Target, an ATPase from Gammaproteobacteria (possibly a single domain): MDLTNEERVALTRAVIRMLDSWGAQNSDQVRILCLPDGTPARRINRFRDMNEALPDEPRVNESVEHILGIADALRTTFPANPQMAPIWMHRRNKHLRRRTPLSCMIEDGLSGMVRVRTHLDCAFAWDSSGSSTHA

Starting nanobody, numbered sequentially along its chain: EVQLVESGGGVVQPGGSLRLSCAASGSLSSINLLYWYRQAAGIERELIATISNGGVTFYVDSVKGRFTISRDNSENTMYLQMNSLRAEDTGLYYCAAAEHRRGGTEEYWGQGTLVTVSS

Here is the predicted structure of the unmutated complex.
């Protein structure tokens, strides 16, 4: 059963709120969401404010799945200190070749989002095991 | 390069209020994340509040409901309204900013403003 238009609008607003919480600018959100070439940055305002659903396109739908997965992984990683999630997005990460998670998502598209999601899952498992790599 | 200057710190009695300002030398429109740290003597710095360029805020539990972070892009200023102040809120309060650049982030820090809550 497909989502209703109301449900698609609600999902759209939730996704934009997640991107807003990470500090992504409208032009960056167009790139993260894999919106069609030529989509103006101001279109993001319609998704945020005007009850407009994201395009039902395969690359956009895949991006949405990754955004939701990353948001869930951040919640699991920072359950008691949610203020750390946006900070993590902006910190250089040696496992991402000293790039920030946000820059990977903006610049590398869907593969960048997969790398960020995979690193979060691995980092959480590593920390839970109690291992340390300090020299 | 953006320079950040805090103001509004001072001495206040428990239960009182203060409003901290963080004025930016450049436009805040390019800044992705603004935030406040505080540091009490003998304790590690604590990230207490964040506000994104989209206006989404997060707070550490110890200040939730008492402190409000906000930003005014037209004035290139971030604020921290602190109500119901307690002795444990005493410390140096730093504003900071993160700006996405290709491949990375530029971070900017203020020098701090002292808040003393004394009975």
């Amino acid at each position: 059963m497909d989502l209703t238009n109301e449900e698609r609008v609600a999902l759209t607003r939730a996704v934009i709120r997640m991107l807003d919480s990470w500090g992504a600018q409208n032009s960056d959100q167009v790139r993260i969401l894999c919106l069609p070439d030529g989509t103006p940055a101001r279109r993001i305002n319609r998704f945020r404010d005007m009850n407009e659903a994201l395009p039902d396109e395969p690359r956009v739908n895949e991006s949405v799945e990754h955004i939701l997965g990353i948001a869930d992984a951040l919640r699991t990683t920072f359950p008691a200190n949610p203020q750390m999630a946006p900070i993590w997005m902006h910190r250089r990460n040696k496992h991402l070749r000293r790039r920030t998670p946000l820059s990977c998502m903006i610049e590398d598209g869907l593969s960048g989002m997969v790398r960020v999601r995979t690193h979060l899952d691995c980092a959480f498992a590593w920390d839970s095991s109690g291992s340390s790599t300090h020299a | 390069e953006v320079q950040l200057v805090e103001s509004g710190g001072g001495v206040v009695q428990p239960g009182g209020s203060l409003r901290l300002s963080c004025a930016a030398s450049g436009s805040l429109s390019s800044i992705n994340l603004l935030y406040w740290y505080r540091q009490a003597a003998g304790i590690e710095r604590e990230l207490i509040a964040t506000i994104s360029n989209g206006g989404v805020t997060f707070y550490v539990d110890s200040v939730k409901g008492r402190f409000t972070i906000s930003r005014d892009n037209s004035e290139n200023t971030m604020y921290l309204q602190m109500n119901s102040l307690r002795a444990e809120d005493t410390g140096l309060y730093y504003c900071a900013a993160a700006e996405h650049r290709r491949g990375g982030t530029e971070e900017y820090w203020g020098q701090g403003t002292l808040v003393t809550v004394s009975s």

Every structure and effect here came from computational prediction, with nothing measured in an assay.

## Mutant 1: N32S

N32S, in CDR1, had a strongly negative predicted effect. Asn32 had hydrogen-bonded to the backbone of target Gly23 and rested against target His90. With serine, the nanobody could not be placed reliably, perhaps because the shorter side chain fell short of that backbone.

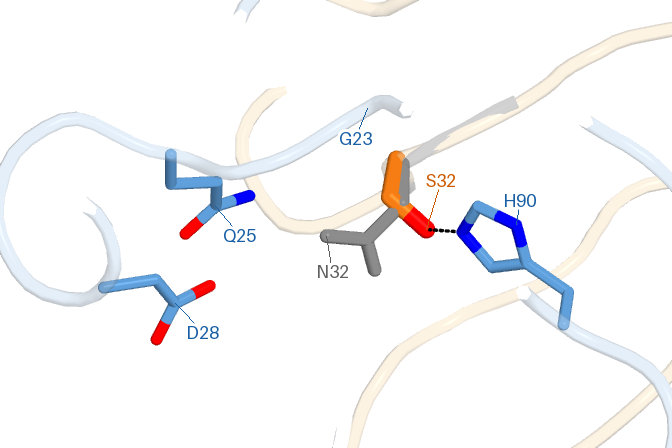
N32S near target Gly23 and His90, with the old side chain gray, the new one orange and target residues blue. In every panel, a dashed line is a polar contact in that particular model; the text follows the consensus of the predictions, so the two can differ.

## Mutant 2: S52M

For the CDR2 swap S52M, the prediction was sharply negative. Ser52 had hydrogen-bonded to the backbone of target Asp20 and lain against target Ser21. No dependable complex emerged with methionine, which lacks the hydroxyl and probably needed more room.

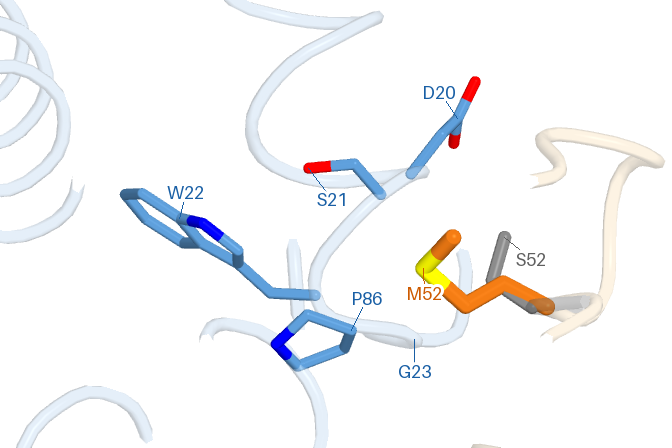
S52M overlaid on the parent pose, near target Asp20 and Ser21.

## Mutant 3: S29G/S52Y

The pair S29G/S52Y came out strongly negative. The binding position became uncertain. Ser29 in CDR1 had bonded to target Gln25 through its backbone, which glycine retains, so the bulky ring replacing Ser52 was the likelier cause, although neither swap was tested alone.

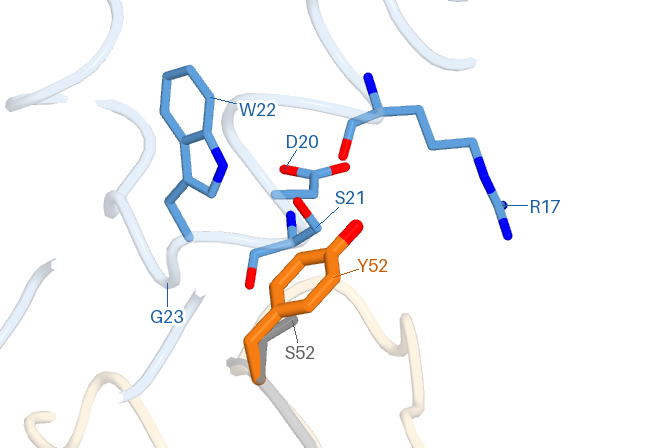
S52Y superimposed on the parent pose, with target Arg17, Asp20 and Ser21.

## Mutant 4: A98L/H100Y

Two CDR3 swaps, A98L/H100Y, gave a large negative effect. Ala98 had sat against target His90, and His100 against target Ser103 and Ile106. Both side chains grew, but without a trustworthy pose, crowding could not be pinned on either.

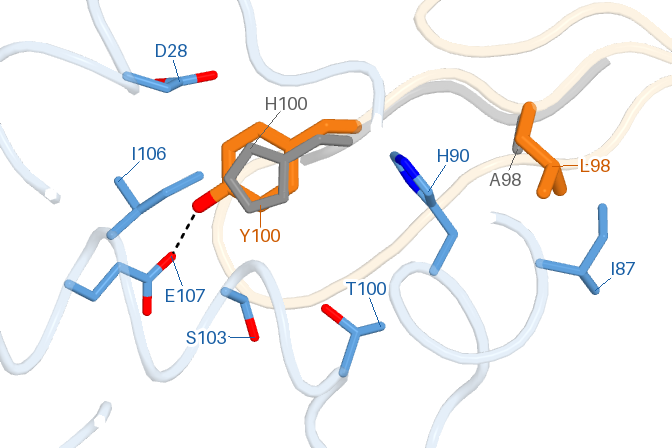
A98L and H100Y among target His90, Ser103, Ile106 and Glu107.

## Mutant 5: N53Q

The predicted effect of N53Q, in CDR2, was strongly negative. Asn53 had fitted against target Gly23, and the mutant found no settled placement. Glutamine keeps the amide but adds a methylene, suggesting that length mattered this close to the target backbone.

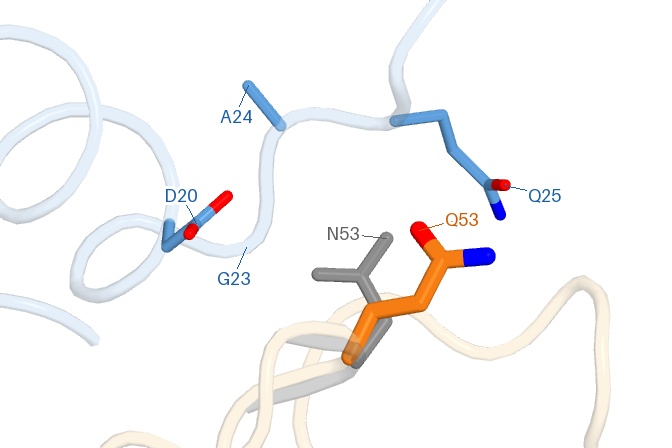
N53Q laid over the parent pose, beside target Gly23 and Ala24.

## Mutant 6: T105E

T105E in CDR3 was also heavily negative. Thr105 had leaned on target His90 and hydrogen-bonded to its backbone. A long, charged glutamate may have been hard to accommodate there, though the modelled complex was too uncertain to tell.

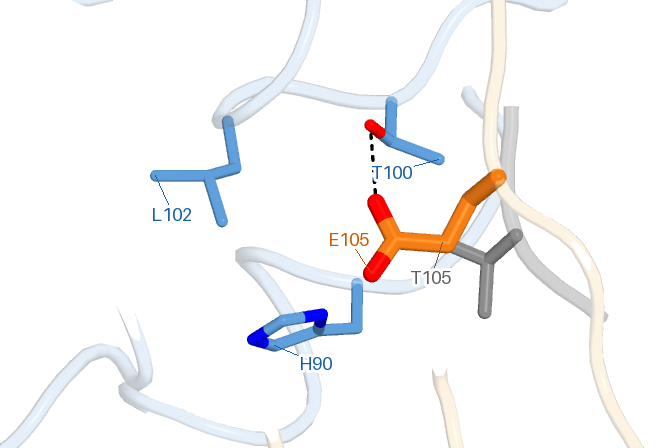
T105E with target His90, Thr100 and Leu102.

## Mutant 7: T105S

At the same position, T105S had a positive predicted effect and entered the parent sequence. Serine gave up the hydrogen bond to target His90 and only grazed that residue, Arg92 and Thr100. Meanwhile, binder Glu107 gained a salt bridge to target Arg91. Removing threonine's methyl group may have let the loop settle differently.

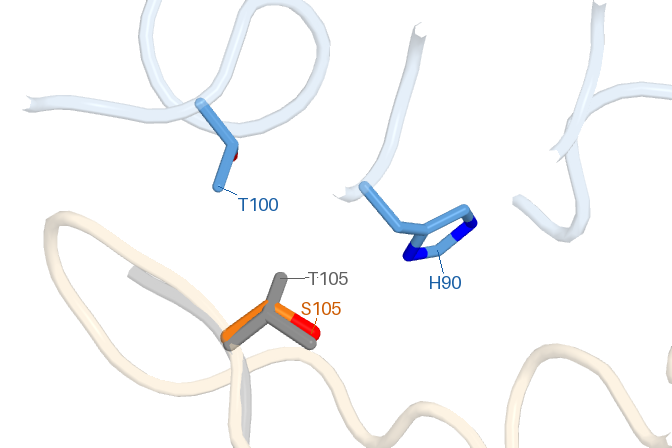
T105S beside target His90 and Thr100.

## Mutant 8: E107D

The CDR3 swap E107D proved strongly negative. Binder Glu107 had paired with target Arg91, whereas Asp107 only skimmed target Asp121 and Trp126 in a different pose. Since the charge was unchanged, shorter reach was a plausible cause.

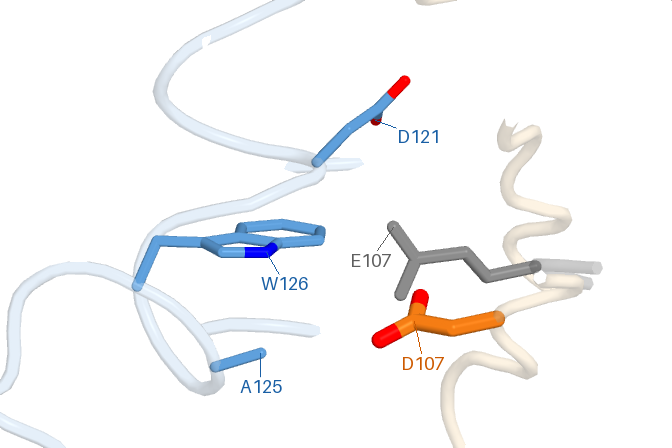
E107D with the parent binder laid onto the new pose, near target Asp121 and Trp126.

## Mutant 9: R102G

With R102G in CDR3, the predicted effect was negative. Both arginine and glycine made only glancing contact with target Glu107. Binder Gly103 gained a backbone-to-backbone hydrogen bond with target Thr100, but binder Glu107 lost its salt bridge to target Arg91, possibly because the more flexible loop rearranged.

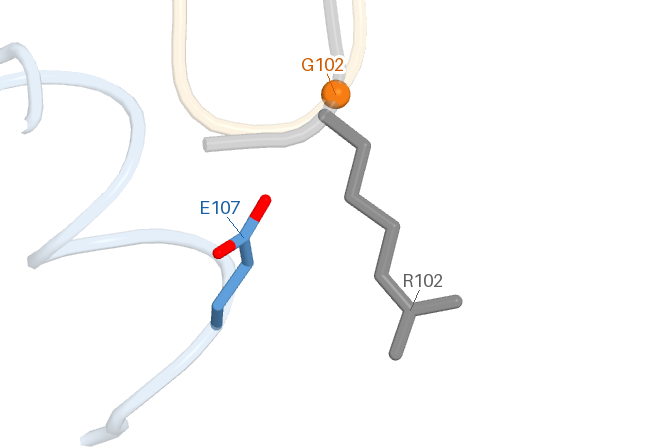
R102G near target Glu107.

## Mutant 10: S52H

S52H produced a large negative effect. Histidine hydrogen-bonded to the backbone of target Ser21 instead of Asp20 and reached target Pro86. Binder Ile31, Asn32 and Asn53 gained hydrogen bonds, but both asparagines lost their packing against target Gly23, as did binder Thr50 against target Ile87. The new bonds apparently could not replace the close fit that serine allowed.

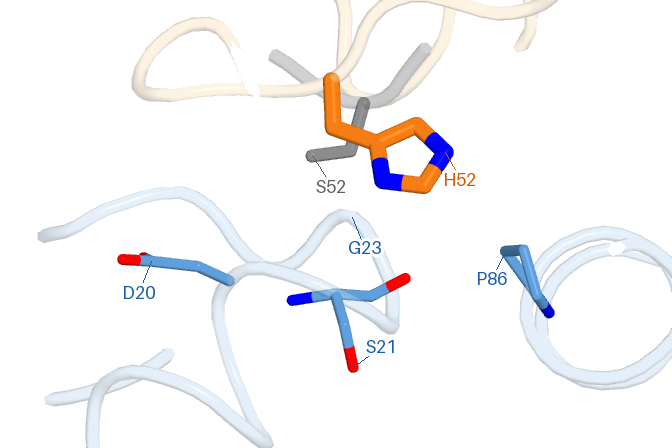
S52H among target Asp20, Ser21, Gly23 and Pro86.

## Mutant 11: S30L/V56S

Together, S30L/V56S were strongly negative. CDR1 position 30 merely brushed target Gln25 before and after. In CDR2, Val56 had covered target Asp20 and Ser21, while serine kept only Ser21. That lost packing may explain the result, but the swaps were not separated.

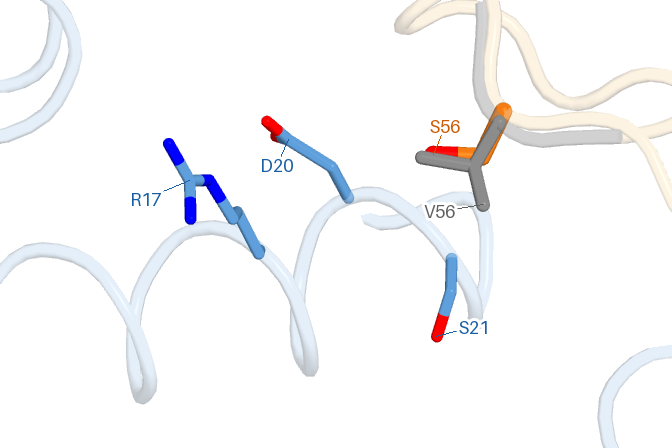
V56S with target Arg17, Asp20 and Ser21.

## Mutant 12: G103E

The prediction for G103E, in CDR3, was negative. The backbone of Gly103 had hydrogen-bonded to target Ser103 and Glu107. Glutamate lost those bonds and made only faint contact with target Arg92 and Arg99. The loop may have needed glycine's flexibility, or the target's Glu107 may have repelled the new charge.

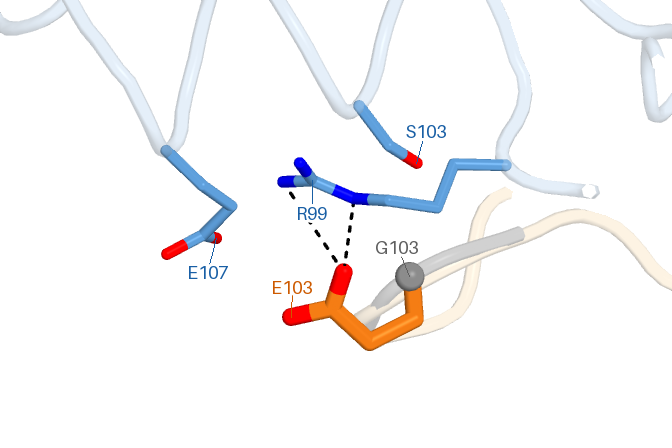
G103E near target Arg99, Ser103 and Glu107.

## Mutant 13: H100R

H100R was negative by a wide margin. His100 had lain against target Ser103 and Ile106, and with arginine no credible docking remained. A long cationic chain perhaps suited this helical surface less well than a ring.

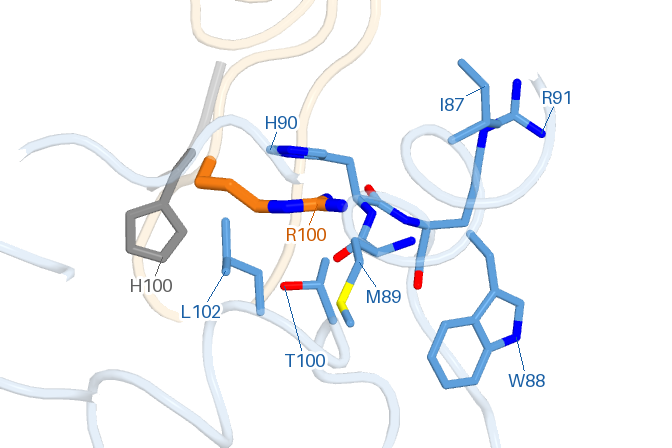
H100R overlaid on the parent pose, with target His90, Arg91 and Thr100.

## Mutant 14: F58N

F58N, in CDR2, gave a positive predicted effect and joined T105S in the parent sequence. Phe58 had spanned target Ser21, Pro82, Gln83 and Pro86, while the smaller, polar asparagine kept only Pro82 and Gln83. The contacts did not explain the gain.

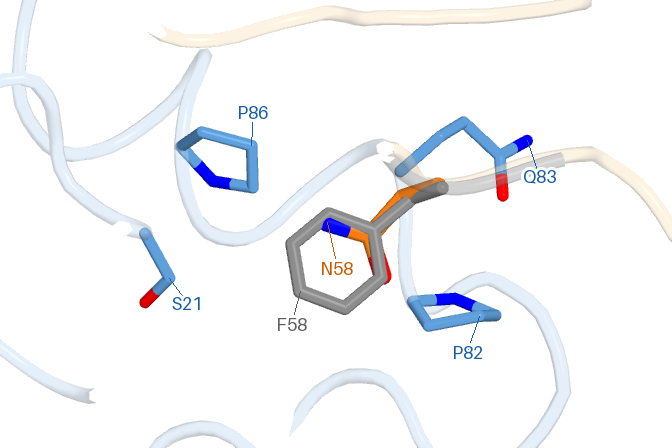
F58N among target Ser21, Pro82, Gln83 and Pro86.

## Mutant 15: Y35K/Y59L

A strongly negative effect followed Y35K/Y59L. In CDR1, Lys35 still met target Ile87, as tyrosine had. In CDR2, Leu59 lost tyrosine's light touch on target Pro82 and Gln83. Binder Leu47 also lost contact with target Met84, and binder Thr50 with target Gln83 and Pro86. One or both rings may have supported this largely nonpolar patch.

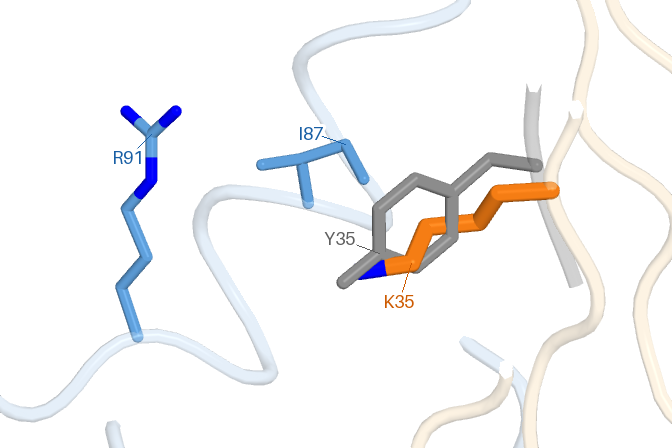
Y35K beside target Ile87 and Arg91.

## Mutant 16: S105T

The reversion S105T was negative, so serine stayed. Threonine regained its packing and hydrogen bond with target His90, which serine had hardly reached. This agreed with mutant 7: more local contact did not mean a better prediction.

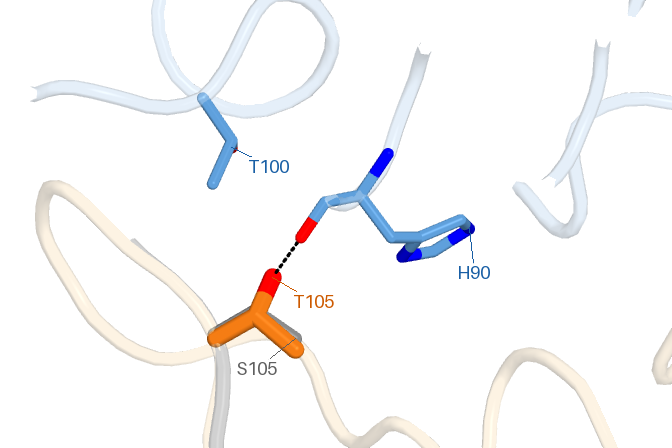
S105T next to target His90 and Thr100.

## Mutant 17: N32Y/G103L

N32Y/G103L had a steeply negative predicted effect. Asn32 had hydrogen-bonded to target Gly23, and Gly103 to target Ser103 and Glu107. With bulky residues at both sites, no reliable arrangement appeared. Either swap could have been responsible, since both positions had already proved sensitive.

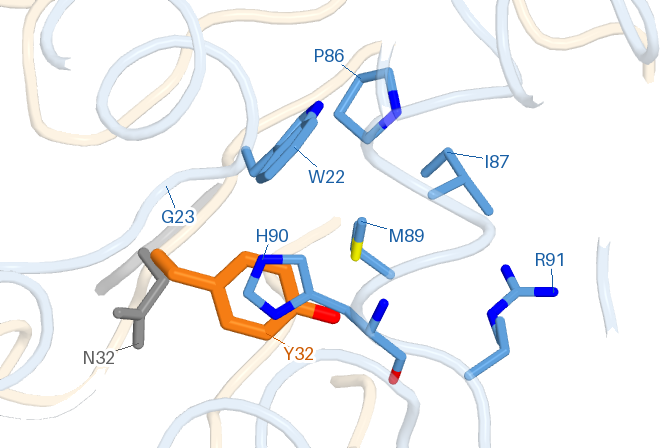
N32Y superimposed on the parent pose, near target Gly23, Pro86 and His90.

## Mutant 18: G54R/H100Y

For G54R/H100Y the predicted effect was positive, and both swaps were kept. In CDR2, Gly54 had scarcely met target Asp20, whereas arginine packed against target Asp20 and Arg48, despite the latter's like charge. Tyr100 kept histidine's contacts with target Ser103 and Ile106, reached target Asp28 and hydrogen-bonded to target Glu107. Neither swap could be credited alone. Tyrosine's acceptance here cast suspicion on A98L in mutant 4, although the parent sequence had changed since.

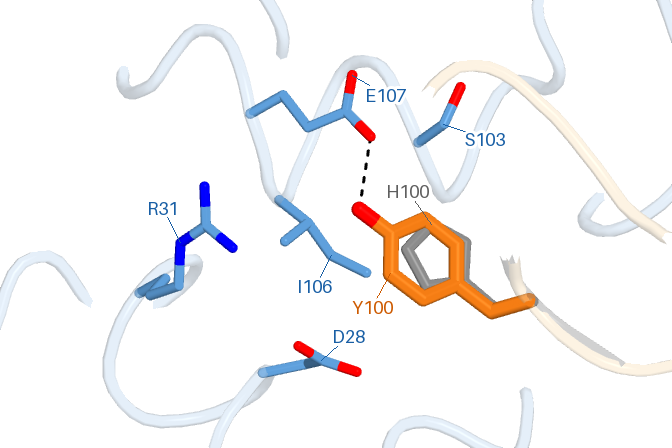
H100Y with target Asp28, Arg31, Ser103, Ile106 and Glu107.

## Final sequence and target preferences

The best design carried G54R/F58N/H100Y/T105S. Its predicted effect relative to the start was strongly positive, and its interface was modelled with confidence.

Final nanobody: EVQLVESGGGVVQPGGSLRLSCAASGSLSSINLLYWYRQAAGIERELIATISNRGVTNYVDSVKGRFTISRDNSENTMYLQMNSLRAEDTGLYYCAAAEYRRGGSEEYWGQGTLVTVSS

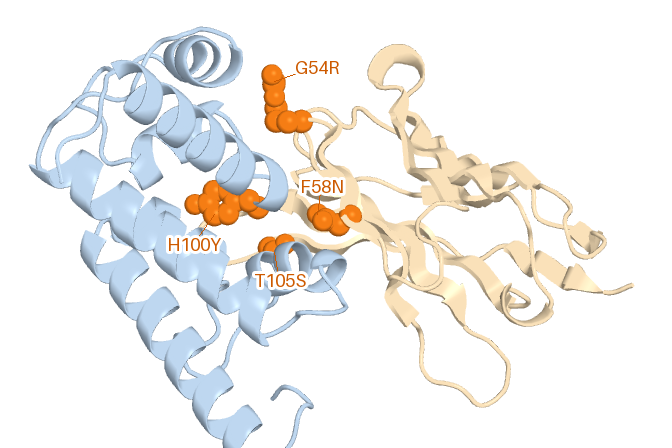
The final complex, with the target pale blue, the binder pale orange and side chains that differ from the start as orange spheres.

Along target Asp20 to Gly23, the predictions favored short polar binder residues that hydrogen-bond to backbone: Asn32, Ser52 and Asn53, with Val56 packed alongside. Against target Pro82 to His90, they favored the smaller Asn58 beside a mostly nonpolar binder surface of Leu33, Tyr35, Leu47, Thr50 and Ala98, though those five were never changed singly.

At the target helix bearing Ser103, Ile106 and Glu107, the preferred binder had a ring at position 100 and glycine at 103, with Tyr100 favored in combination with Arg54. Elsewhere in CDR3, the predictions preferred Arg102 to glycine, Ser105 to threonine or glutamate, and Glu107 to aspartate.

They argued against bulk at binder position 52, a shorter side chain at 32, a longer one at 53, arginine at 100 and glutamate at 103.